The target is a stress responsive protein from Bacteroidota, possibly a single domain of the full protein. The site is a mostly helical surface bordered by a short stretch of strand, and the binder is a nanobody, numbered sequentially along its chain. All structures and binding effects described here come from computation, and none has been measured.

Target sequence: MIKHIVMMRLVELDIREKESQRRLIKEKLEALQGVVPSLISMEVGLNTSDRDVAFDLVLVSTFKDEAGLEAYRLHPEHVLVLNFLRSLVKETAVTDYYLD

Starting nanobody: QVQLVESGGGSVQPGGSLRLSCVVSGYISSNATMGWFRQVPGKGLEWVSGIRLRTGTTYYADSVKGRFTISQDNAKNTVYLQMNSLKPEDTAMYYCAALEESPYTPLGQAYWGKGTQVTVSS

Predicted structure:
């Protein structure tokens, strides 16, 4: 089992738009579960910390193996979400690790 | 402006072989992953195989392991899918895809070809 974790920092947005976009991002990413066959689970957390070092949101996803993760990354439904995210996300941090 | 152009599709009998090619026009970073998907009309898209260009690491769906081989030729900017022991259930439109990553584009950029038809029938 592999965990794929991506933290995202959004571009400058006013407070209302940032909250609206974070919720929409959560909906779009979590909707990939059941649509992308290799995606076992997807959870998107919205940051509640007021610390400057905190990112705005995180996805935590699970795959059977590296092949499943690569299938997800290239999957057209995932690419559609990436295209939506591209104008909103200015920074990402990625960690992938085995669950054993 | 990156474009992916697939070729090598066609009709073969069960047990036959075909080699698909995906030619990349333009520049793509070695940090890209490339792969193949396939689709039967009226069914969902199925991932087939992938390759990380920098390391040459290859990945396969369980349904094609041992029969299909993905490879790359950097001199020709081409990725190949060698398909052996073809079965009727391998009949599909095959698409080449790439996901290019860069330190300057945190989410990367994806590209898709228009597909090449593979038909396996007696």

In the starting model, the nanobody's framework residues Phe37, Leu45, Trp47 and Trp112 cover target Ala67, Ala71 and Leu74 through Pro76. Binder Thr33, Arg52 and Glu101 make polar contacts with the target's charged pair, Glu70 and Arg73, while CDR3 reaches across to target Leu82, Arg86 and Thr92. Each round is compared with the template, the best design so far.

## Round 1: Leu107Ile

With Leu107Ile, the binder is predicted to bind the target more tightly. Leu107 in CDR3 lies against target Leu82, Leu85, Val89 and Thr92. Isoleucine keeps the hydrophobic partners and trades Thr92 for Arg86, while neighbouring binder Pro106 gains contact with target Val89 and Lys90. Branching closer to the backbone may seat this part of the loop better on the nonpolar patch. The mutation enters the template.

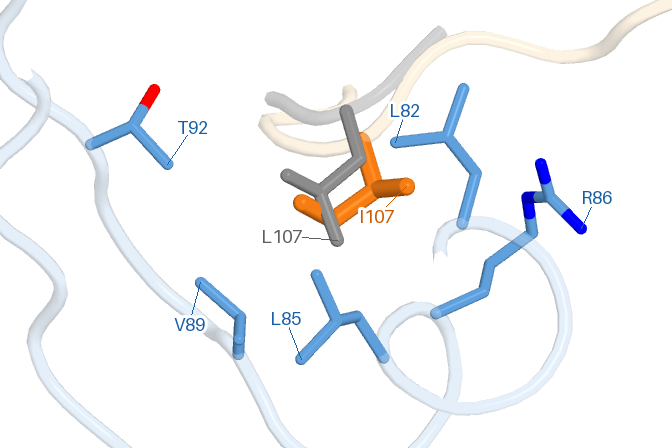
Leu107Ile beside target Leu82, Leu85, Arg86, Val89 and Thr92, with the old side chain in gray, the new one in orange and target residues in blue. Throughout, dashed lines are the polar contacts of just the one model drawn; the text goes by what most predictions agree on, which may be fewer bonds.

## Round 2: Ser29Thr

Introduce Ser29Thr and the prediction is essentially no shift in binding. Neither residue makes a lasting contact with the target from this CDR1 position, so the added methyl group probably has nothing to act on. The template keeps serine.

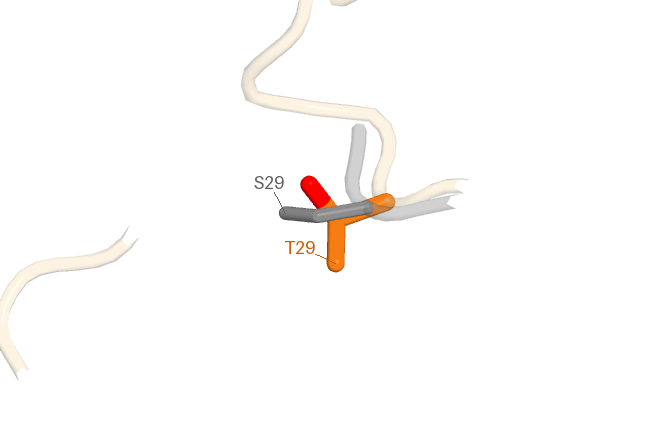
Ser29Thr, with no target residue close enough to be drawn.

## Round 3: Leu99Asn

Predicted affinity for Leu99Asn: compromised. Leu99 in CDR3 rests against target Arg73, whereas asparagine forms a hydrogen bond to that residue's backbone. An amide must shed water to enter an interface, and the new bond may not repay both that cost and the lost nonpolar contact. Leucine stays.

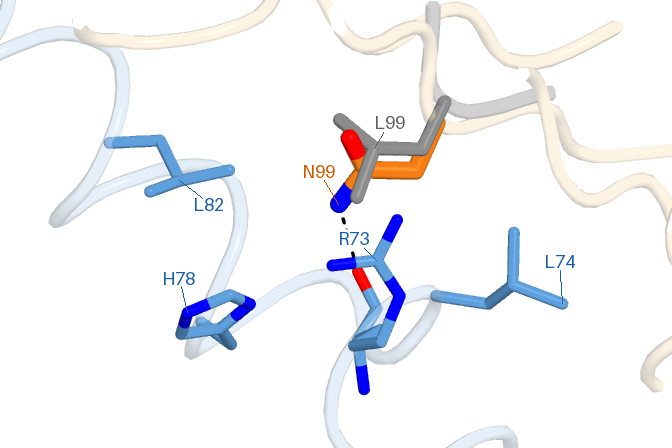
Leu99Asn near target Arg73, Leu74, His78 and Leu82.

## Round 4: Ala98Trp/Pro106Thr/Gln109Asn

With Ala98Trp/Pro106Thr/Gln109Asn, the modelled binder holds the target less tightly. Binder positions 98 and 109 remain at the fringe of the interface. The clearest change is at 106, where proline lies along target Val89 through Thr92 and makes a backbone hydrogen bond to Thr92, but threonine only grazes Thr92.

Binder Thr33 and Ala97 gain contact with target Leu74. Losing the grip on the strand is a plausible cause of the decline, though the mutations are not separated. None is kept.

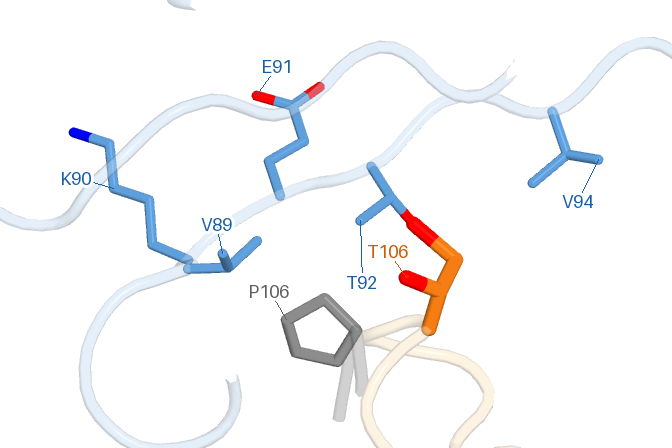
Pro106Thr beside target Val89, Lys90, Glu91, Thr92 and Val94.

## Round 5: Ile107Tyr

Introduce Ile107Tyr and what you get is a predicted decline in binding. Tyrosine still meets target Leu82, Leu85 and Val89, reaches Thr92, and has a backbone hydrogen bond with Arg86. Binder Phe37 also gains contact with target Pro76. These contacts do not explain the decline, but a compact aliphatic group may fit the patch better than a long ring with a polar tip. Ile107 remains.

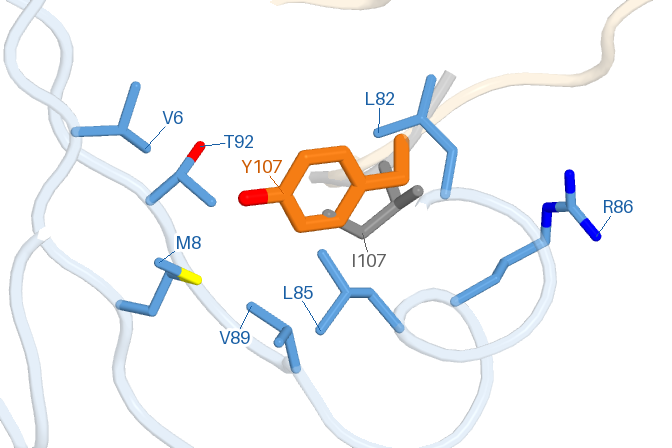
Ile107Tyr among target Val6, Met8, Leu82, Leu85, Arg86, Val89 and Thr92.

## Round 6: Leu99Ser

Predicted affinity for Leu99Ser: severely compromised. Serine gives up leucine's contact with target Arg73 and touches Leu74 instead, as binder Thr33 now does too. Together with the asparagine result, this suggests that position 99 needs nonpolar surface against the long side chain of Arg73, which a small hydroxyl residue cannot supply. The template is unchanged.

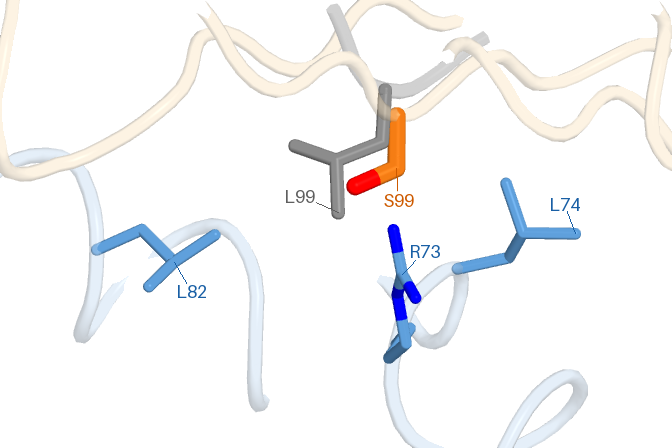
Leu99Ser near target Arg73, Leu74 and Leu82.

## Round 7: Gly35Lys

With Gly35Lys, the binder is expected to bind far less tightly. Gly35, assigned here to CDR1, makes only glancing contact with target Leu74. The lysine variant yields no reliable model of the complex, so its contacts are unknown. A long, charged side chain may simply have no room where glycine lets the target come close. Glycine is retained.

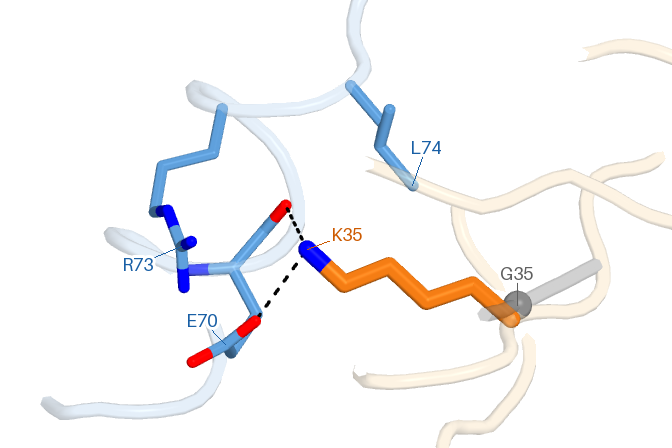
Gly35Lys with target Glu70, Arg73 and Leu74.

## Round 8: Met34Gly/Gly35Arg/Gly108Asp

Introduce Met34Gly/Gly35Arg/Gly108Asp and computed binding drops steeply. Arg35 forms a salt bridge with target Glu70, hydrogen bonds to its backbone and touches Leu74. It also brings positive charge close to target Arg73, and binder Thr33 loses its hydrogen bond to that arginine.

Gly34 loses methionine's faint contact with target Leu74 and removes a side chain that usually supports the nanobody core. Asp108 preserves the backbone hydrogen bond to target Arg86. The blame cannot be apportioned, although the result fits the idea that position 35 has little room. All three are dropped.

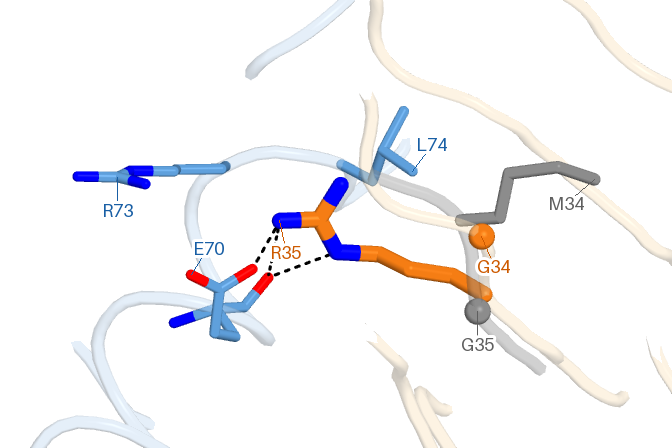
Gly35Arg and Met34Gly near target Glu70, Arg73 and Leu74.

## Round 9: Gly35Ala/Arg52Asn/Tyr59Phe

Predicted affinity for Gly35Ala/Arg52Asn/Tyr59Phe: reduced. Ala35 only brushes target Leu74, as glycine does, and Phe59 in CDR2 keeps tyrosine's contacts with target Glu66, Ala67 and Glu70. Asn52, also in CDR2, has no stable contact, so both the salt bridge to target Glu70 and the like-charge approach to Arg73 disappear. The lost bridge may matter, as may crowding at 35. The set is discarded.

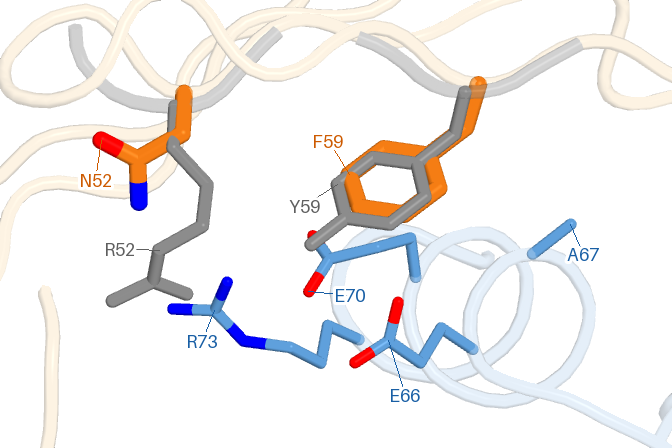
Tyr59Phe and Arg52Asn beside target Glu66, Ala67, Glu70 and Arg73.

## Round 10: Ala98Gln/Leu99Ile/Gln109Lys

With Ala98Gln/Leu99Ile/Gln109Lys, the binder is predicted to bind less tightly. Gln98 stays marginal, Ile99 touches target Leu74 as well as Arg73, and Lys109 comes up against target Arg86, which glutamine only skims. Binder Ile107 gains a backbone hydrogen bond with Arg86. Lysine beside arginine could be electrostatically costly, but the contacts give no clear explanation. The template stands.

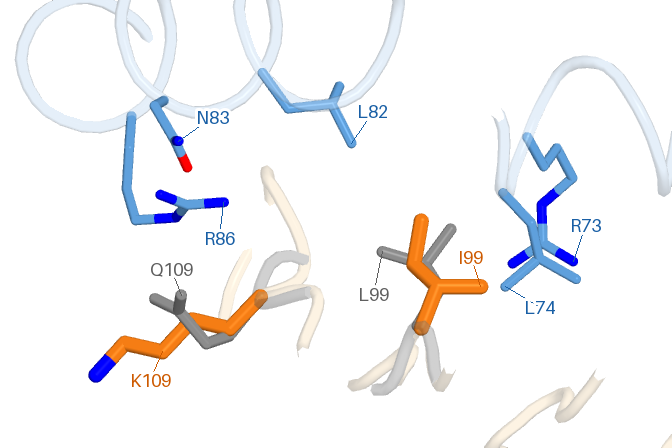
Leu99Ile and Gln109Lys near target Arg73, Leu74, Leu82, Asn83 and Arg86.

## Round 11: Leu99Val

Introduce Leu99Val and modelled binding stays about level. Valine maintains the contact with target Arg73 and adds Leu74. Binder Thr33 settles against target Glu70 and Leu74, while binder Pro106 loses target Val89. Since valine is tolerated and the similarly small serine is not, nonpolar character seems to matter more here than length. With no advantage to valine, Leu99 stays.

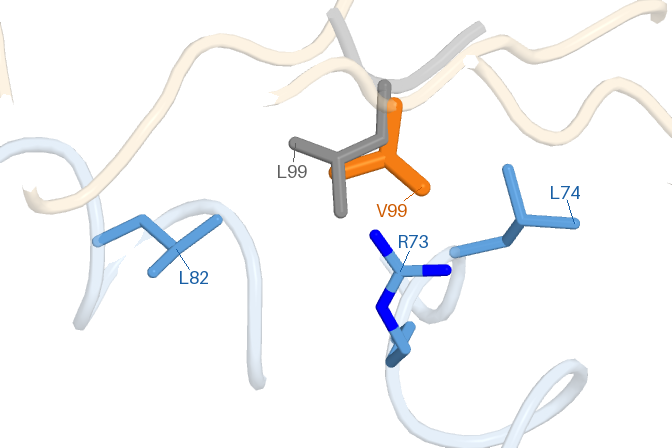
Leu99Val near target Arg73, Leu74 and Leu82.

## Round 12: Tyr59His/Glu101Asp/Pro106Leu

Computed affinity for Tyr59His/Glu101Asp/Pro106Leu: compromised. His59 keeps tyrosine's partners, and Asp101 keeps the salt bridge to target Arg73. Leu106, however, leaves target Val89 through Thr92 for Val94, and binder Thr105 takes over the contact with Lys90 and the backbone hydrogen bond to Thr92. As in round 4, replacing proline accompanies a disturbed contact with the strand, which makes it a suspect without isolating it. None of these mutations is adopted.

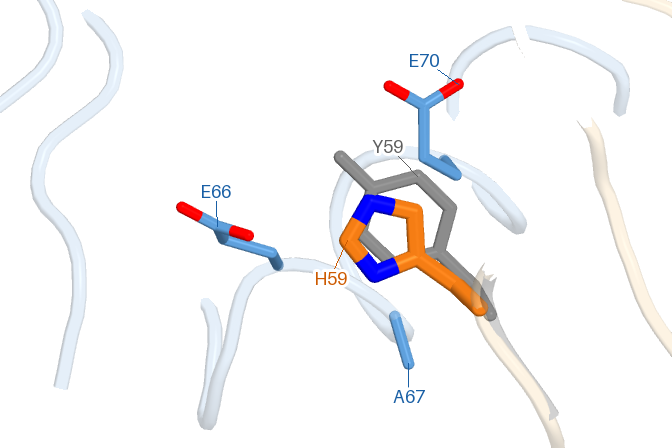
Tyr59His beside target Glu66, Ala67 and Glu70.

## Round 13: Ala110Trp

With Ala110Trp, the binder is expected to hold the target less tightly. Ala110 in CDR3 touches target Val79. Tryptophan keeps that contact, adds Pro76 and hydrogen bonds to the backbone of Leu74, and binder Phe37 also meets Pro76. The contacts alone do not account for the decline, though fitting so large a ring may strain the loop. Alanine is kept.

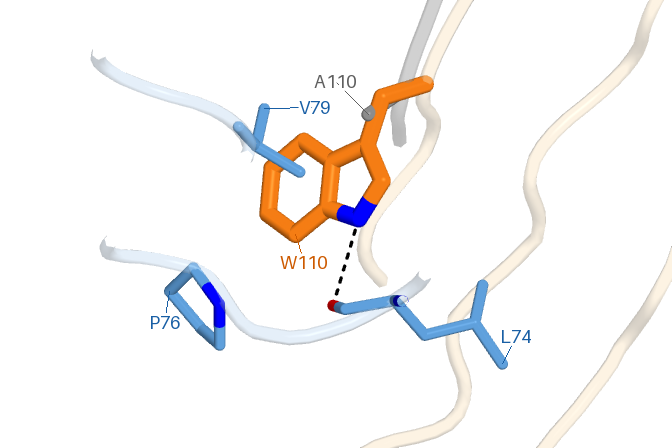
Ala110Trp beside target Leu74, Pro76 and Val79.

## Round 14: Gly108Pro

Introduce Gly108Pro and what you get is a predicted improvement in binding. Glycine offers only a backbone hydrogen bond to target Arg86. Proline preserves it and lays its ring against target Leu82, extending the nonpolar contact made by binder Ile107. Replacing the most flexible residue with the most constrained may also hold CDR3 closer to its bound shape. Pro108 joins Ile107 in the template.

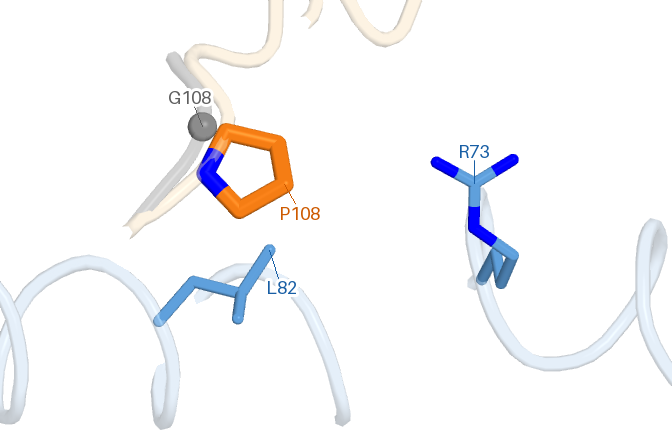
Gly108Pro with target Arg73 and Leu82.

## Round 15: Tyr59Phe

Predicted affinity for Tyr59Phe: essentially unaltered. Both rings lie over target Glu66, Ala67 and Glu70, so the hydroxyl seems to contribute little. This also suggests that the decline in round 9, on an earlier template, came from the changes at binder positions 35 or 52. Tyrosine remains.

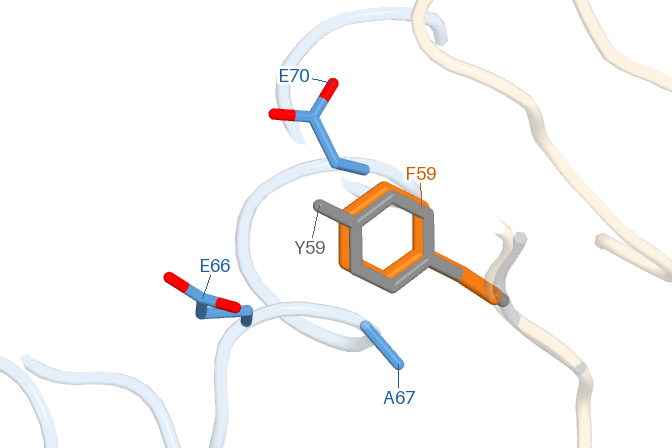
Tyr59Phe beside target Glu66, Ala67 and Glu70.

## Round 16: Arg52Ser/Tyr59Phe/Pro108Ser

With Arg52Ser/Tyr59Phe/Pro108Ser, the modelled binder holds the target far less tightly. Phe59 keeps its contacts and is neutral alone, which points to the serines. Ser108 loses the backbone hydrogen bond to target Arg86 and only skims Leu82.

Ser52 makes no lasting contact. In this template's model, Arg52 shows only a like-charge approach to target Arg73, so a broken salt bridge cannot be assumed. The losses at 108 are the more visible, but either serine could contribute. The set is rejected.

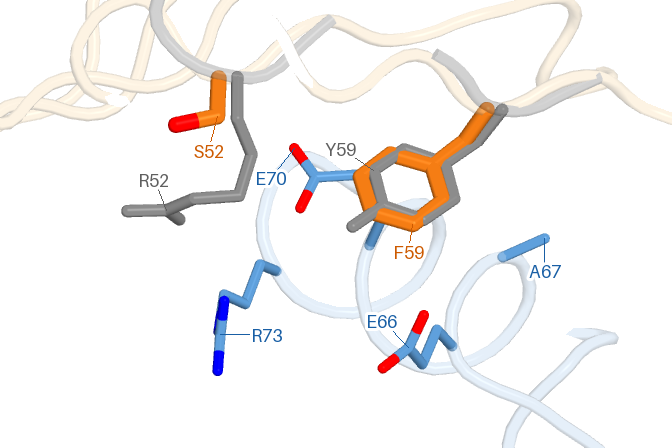
Tyr59Phe and Arg52Ser beside target Glu66, Ala67, Glu70 and Arg73.

## Round 17: Tyr59Asn

Introduce Tyr59Asn and predicted binding hardly moves. Asparagine loses target Glu66, still touches Ala67 and Glu70, and hydrogen bonds to Glu70. Binder Gly50 gains a backbone hydrogen bond to that glutamate, while binder Thr33 exchanges its own hydrogen bond there for simple contact. The gains and losses seem to cancel, so position 59 need not be aromatic. The template keeps Tyr59.

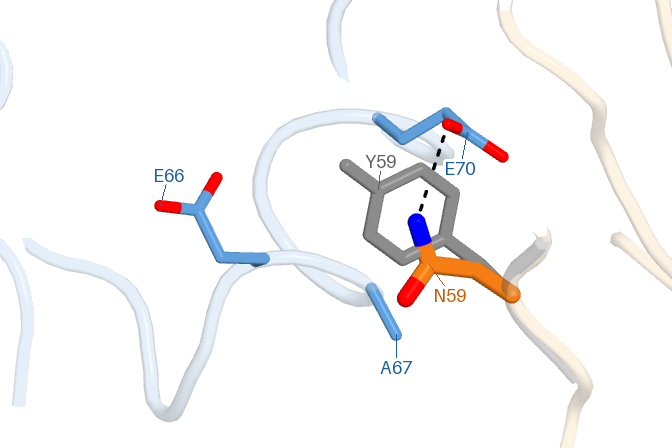
Tyr59Asn beside target Glu66, Ala67 and Glu70.

## Round 18: Glu101Asp/Gln109Ile/Ala110Gly

Predicted affinity for Glu101Asp/Gln109Ile/Ala110Gly: improved. Asp101 holds the salt bridge to target Arg73 with a shorter side chain. Ile109 grazes target Arg86 as glutamine does, and Gly110 reduces the contact with Val79 to a light touch while also brushing Arg86. Contact with target Leu74 passes from binder Leu99 to Thr33.

These shifts do not explain the gain. The loop may sit more comfortably, but no single mutation can be credited. All three are carried forward.

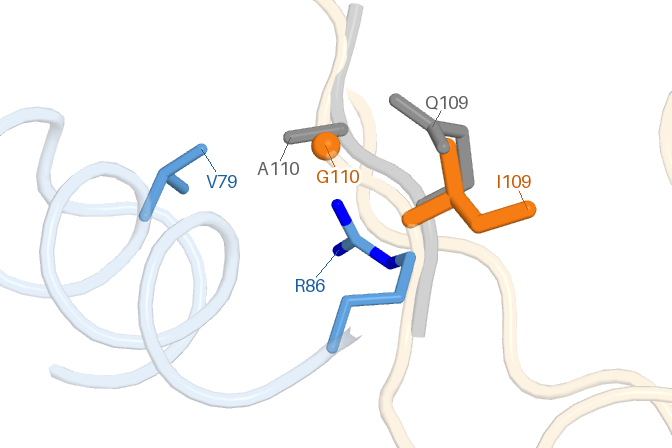
Ala110Gly and Gln109Ile near target Val79 and Arg86.

## The resulting design

The best design is the one from round 18, carrying Glu101Asp/Leu107Ile/Gly108Pro/Gln109Ile/Ala110Gly, all in CDR3. Its interface is modelled with confidence, and it is predicted to bind far better than the starting nanobody.

Final nanobody: QVQLVESGGGSVQPGGSLRLSCVVSGYISSNATMGWFRQVPGKGLEWVSGIRLRTGTTYYADSVKGRFTISQDNAKNTVYLQMNSLKPEDTAMYYCAALEDSPYTPIPIGYWGKGTQVTVSS

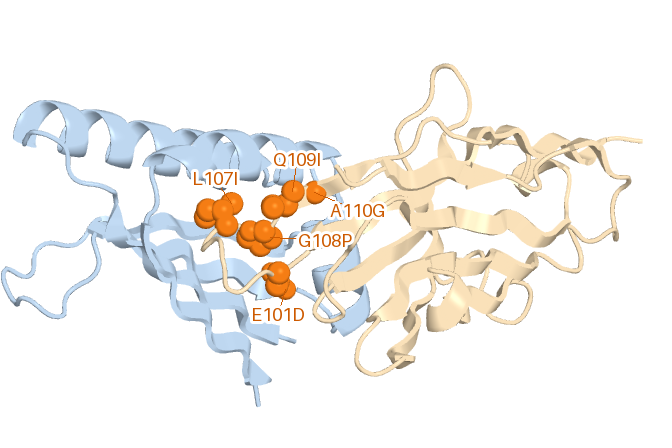
The whole final complex, with the target in pale blue, the binder in pale orange and side chains that differ from the start as orange spheres.

## What this target wants from a binder

The predictions favor a compact, nonpolar and probably rigid CDR3 segment over the target surface from Leu82 to Thr92. Binder Pro106 lies along the strand and bonds to Thr92, Ile107 covers Leu82, Leu85, Arg86 and Val89, and Pro108 adds contact with Leu82 while keeping a backbone hydrogen bond to Arg86. The gains at 107 and 108 are each shown by a single mutation, whereas the case for Pro106 rests on combinations.

Around target Arg73, the models favor an aliphatic residue at binder position 99, leucine or valine, and every improved design keeps an acid at 101. In the final model, target Glu70 pairs with binder Arg52 and Thr33, while position 59 accepts tyrosine, phenylalanine or asparagine. Binder Phe37, Leu45, Trp47 and Trp112 provide nonpolar cover from target Ala67 to Pro76, though they are never varied.

The predictions argue against polar residues at binder position 99, long basic side chains at 35, and large rings at 107 or 110, where the best design has isoleucine and glycine. An added hydrogen bond or salt bridge often accompanies weaker computed binding here, so the models favor a side chain that fits its space over one that merely reaches further.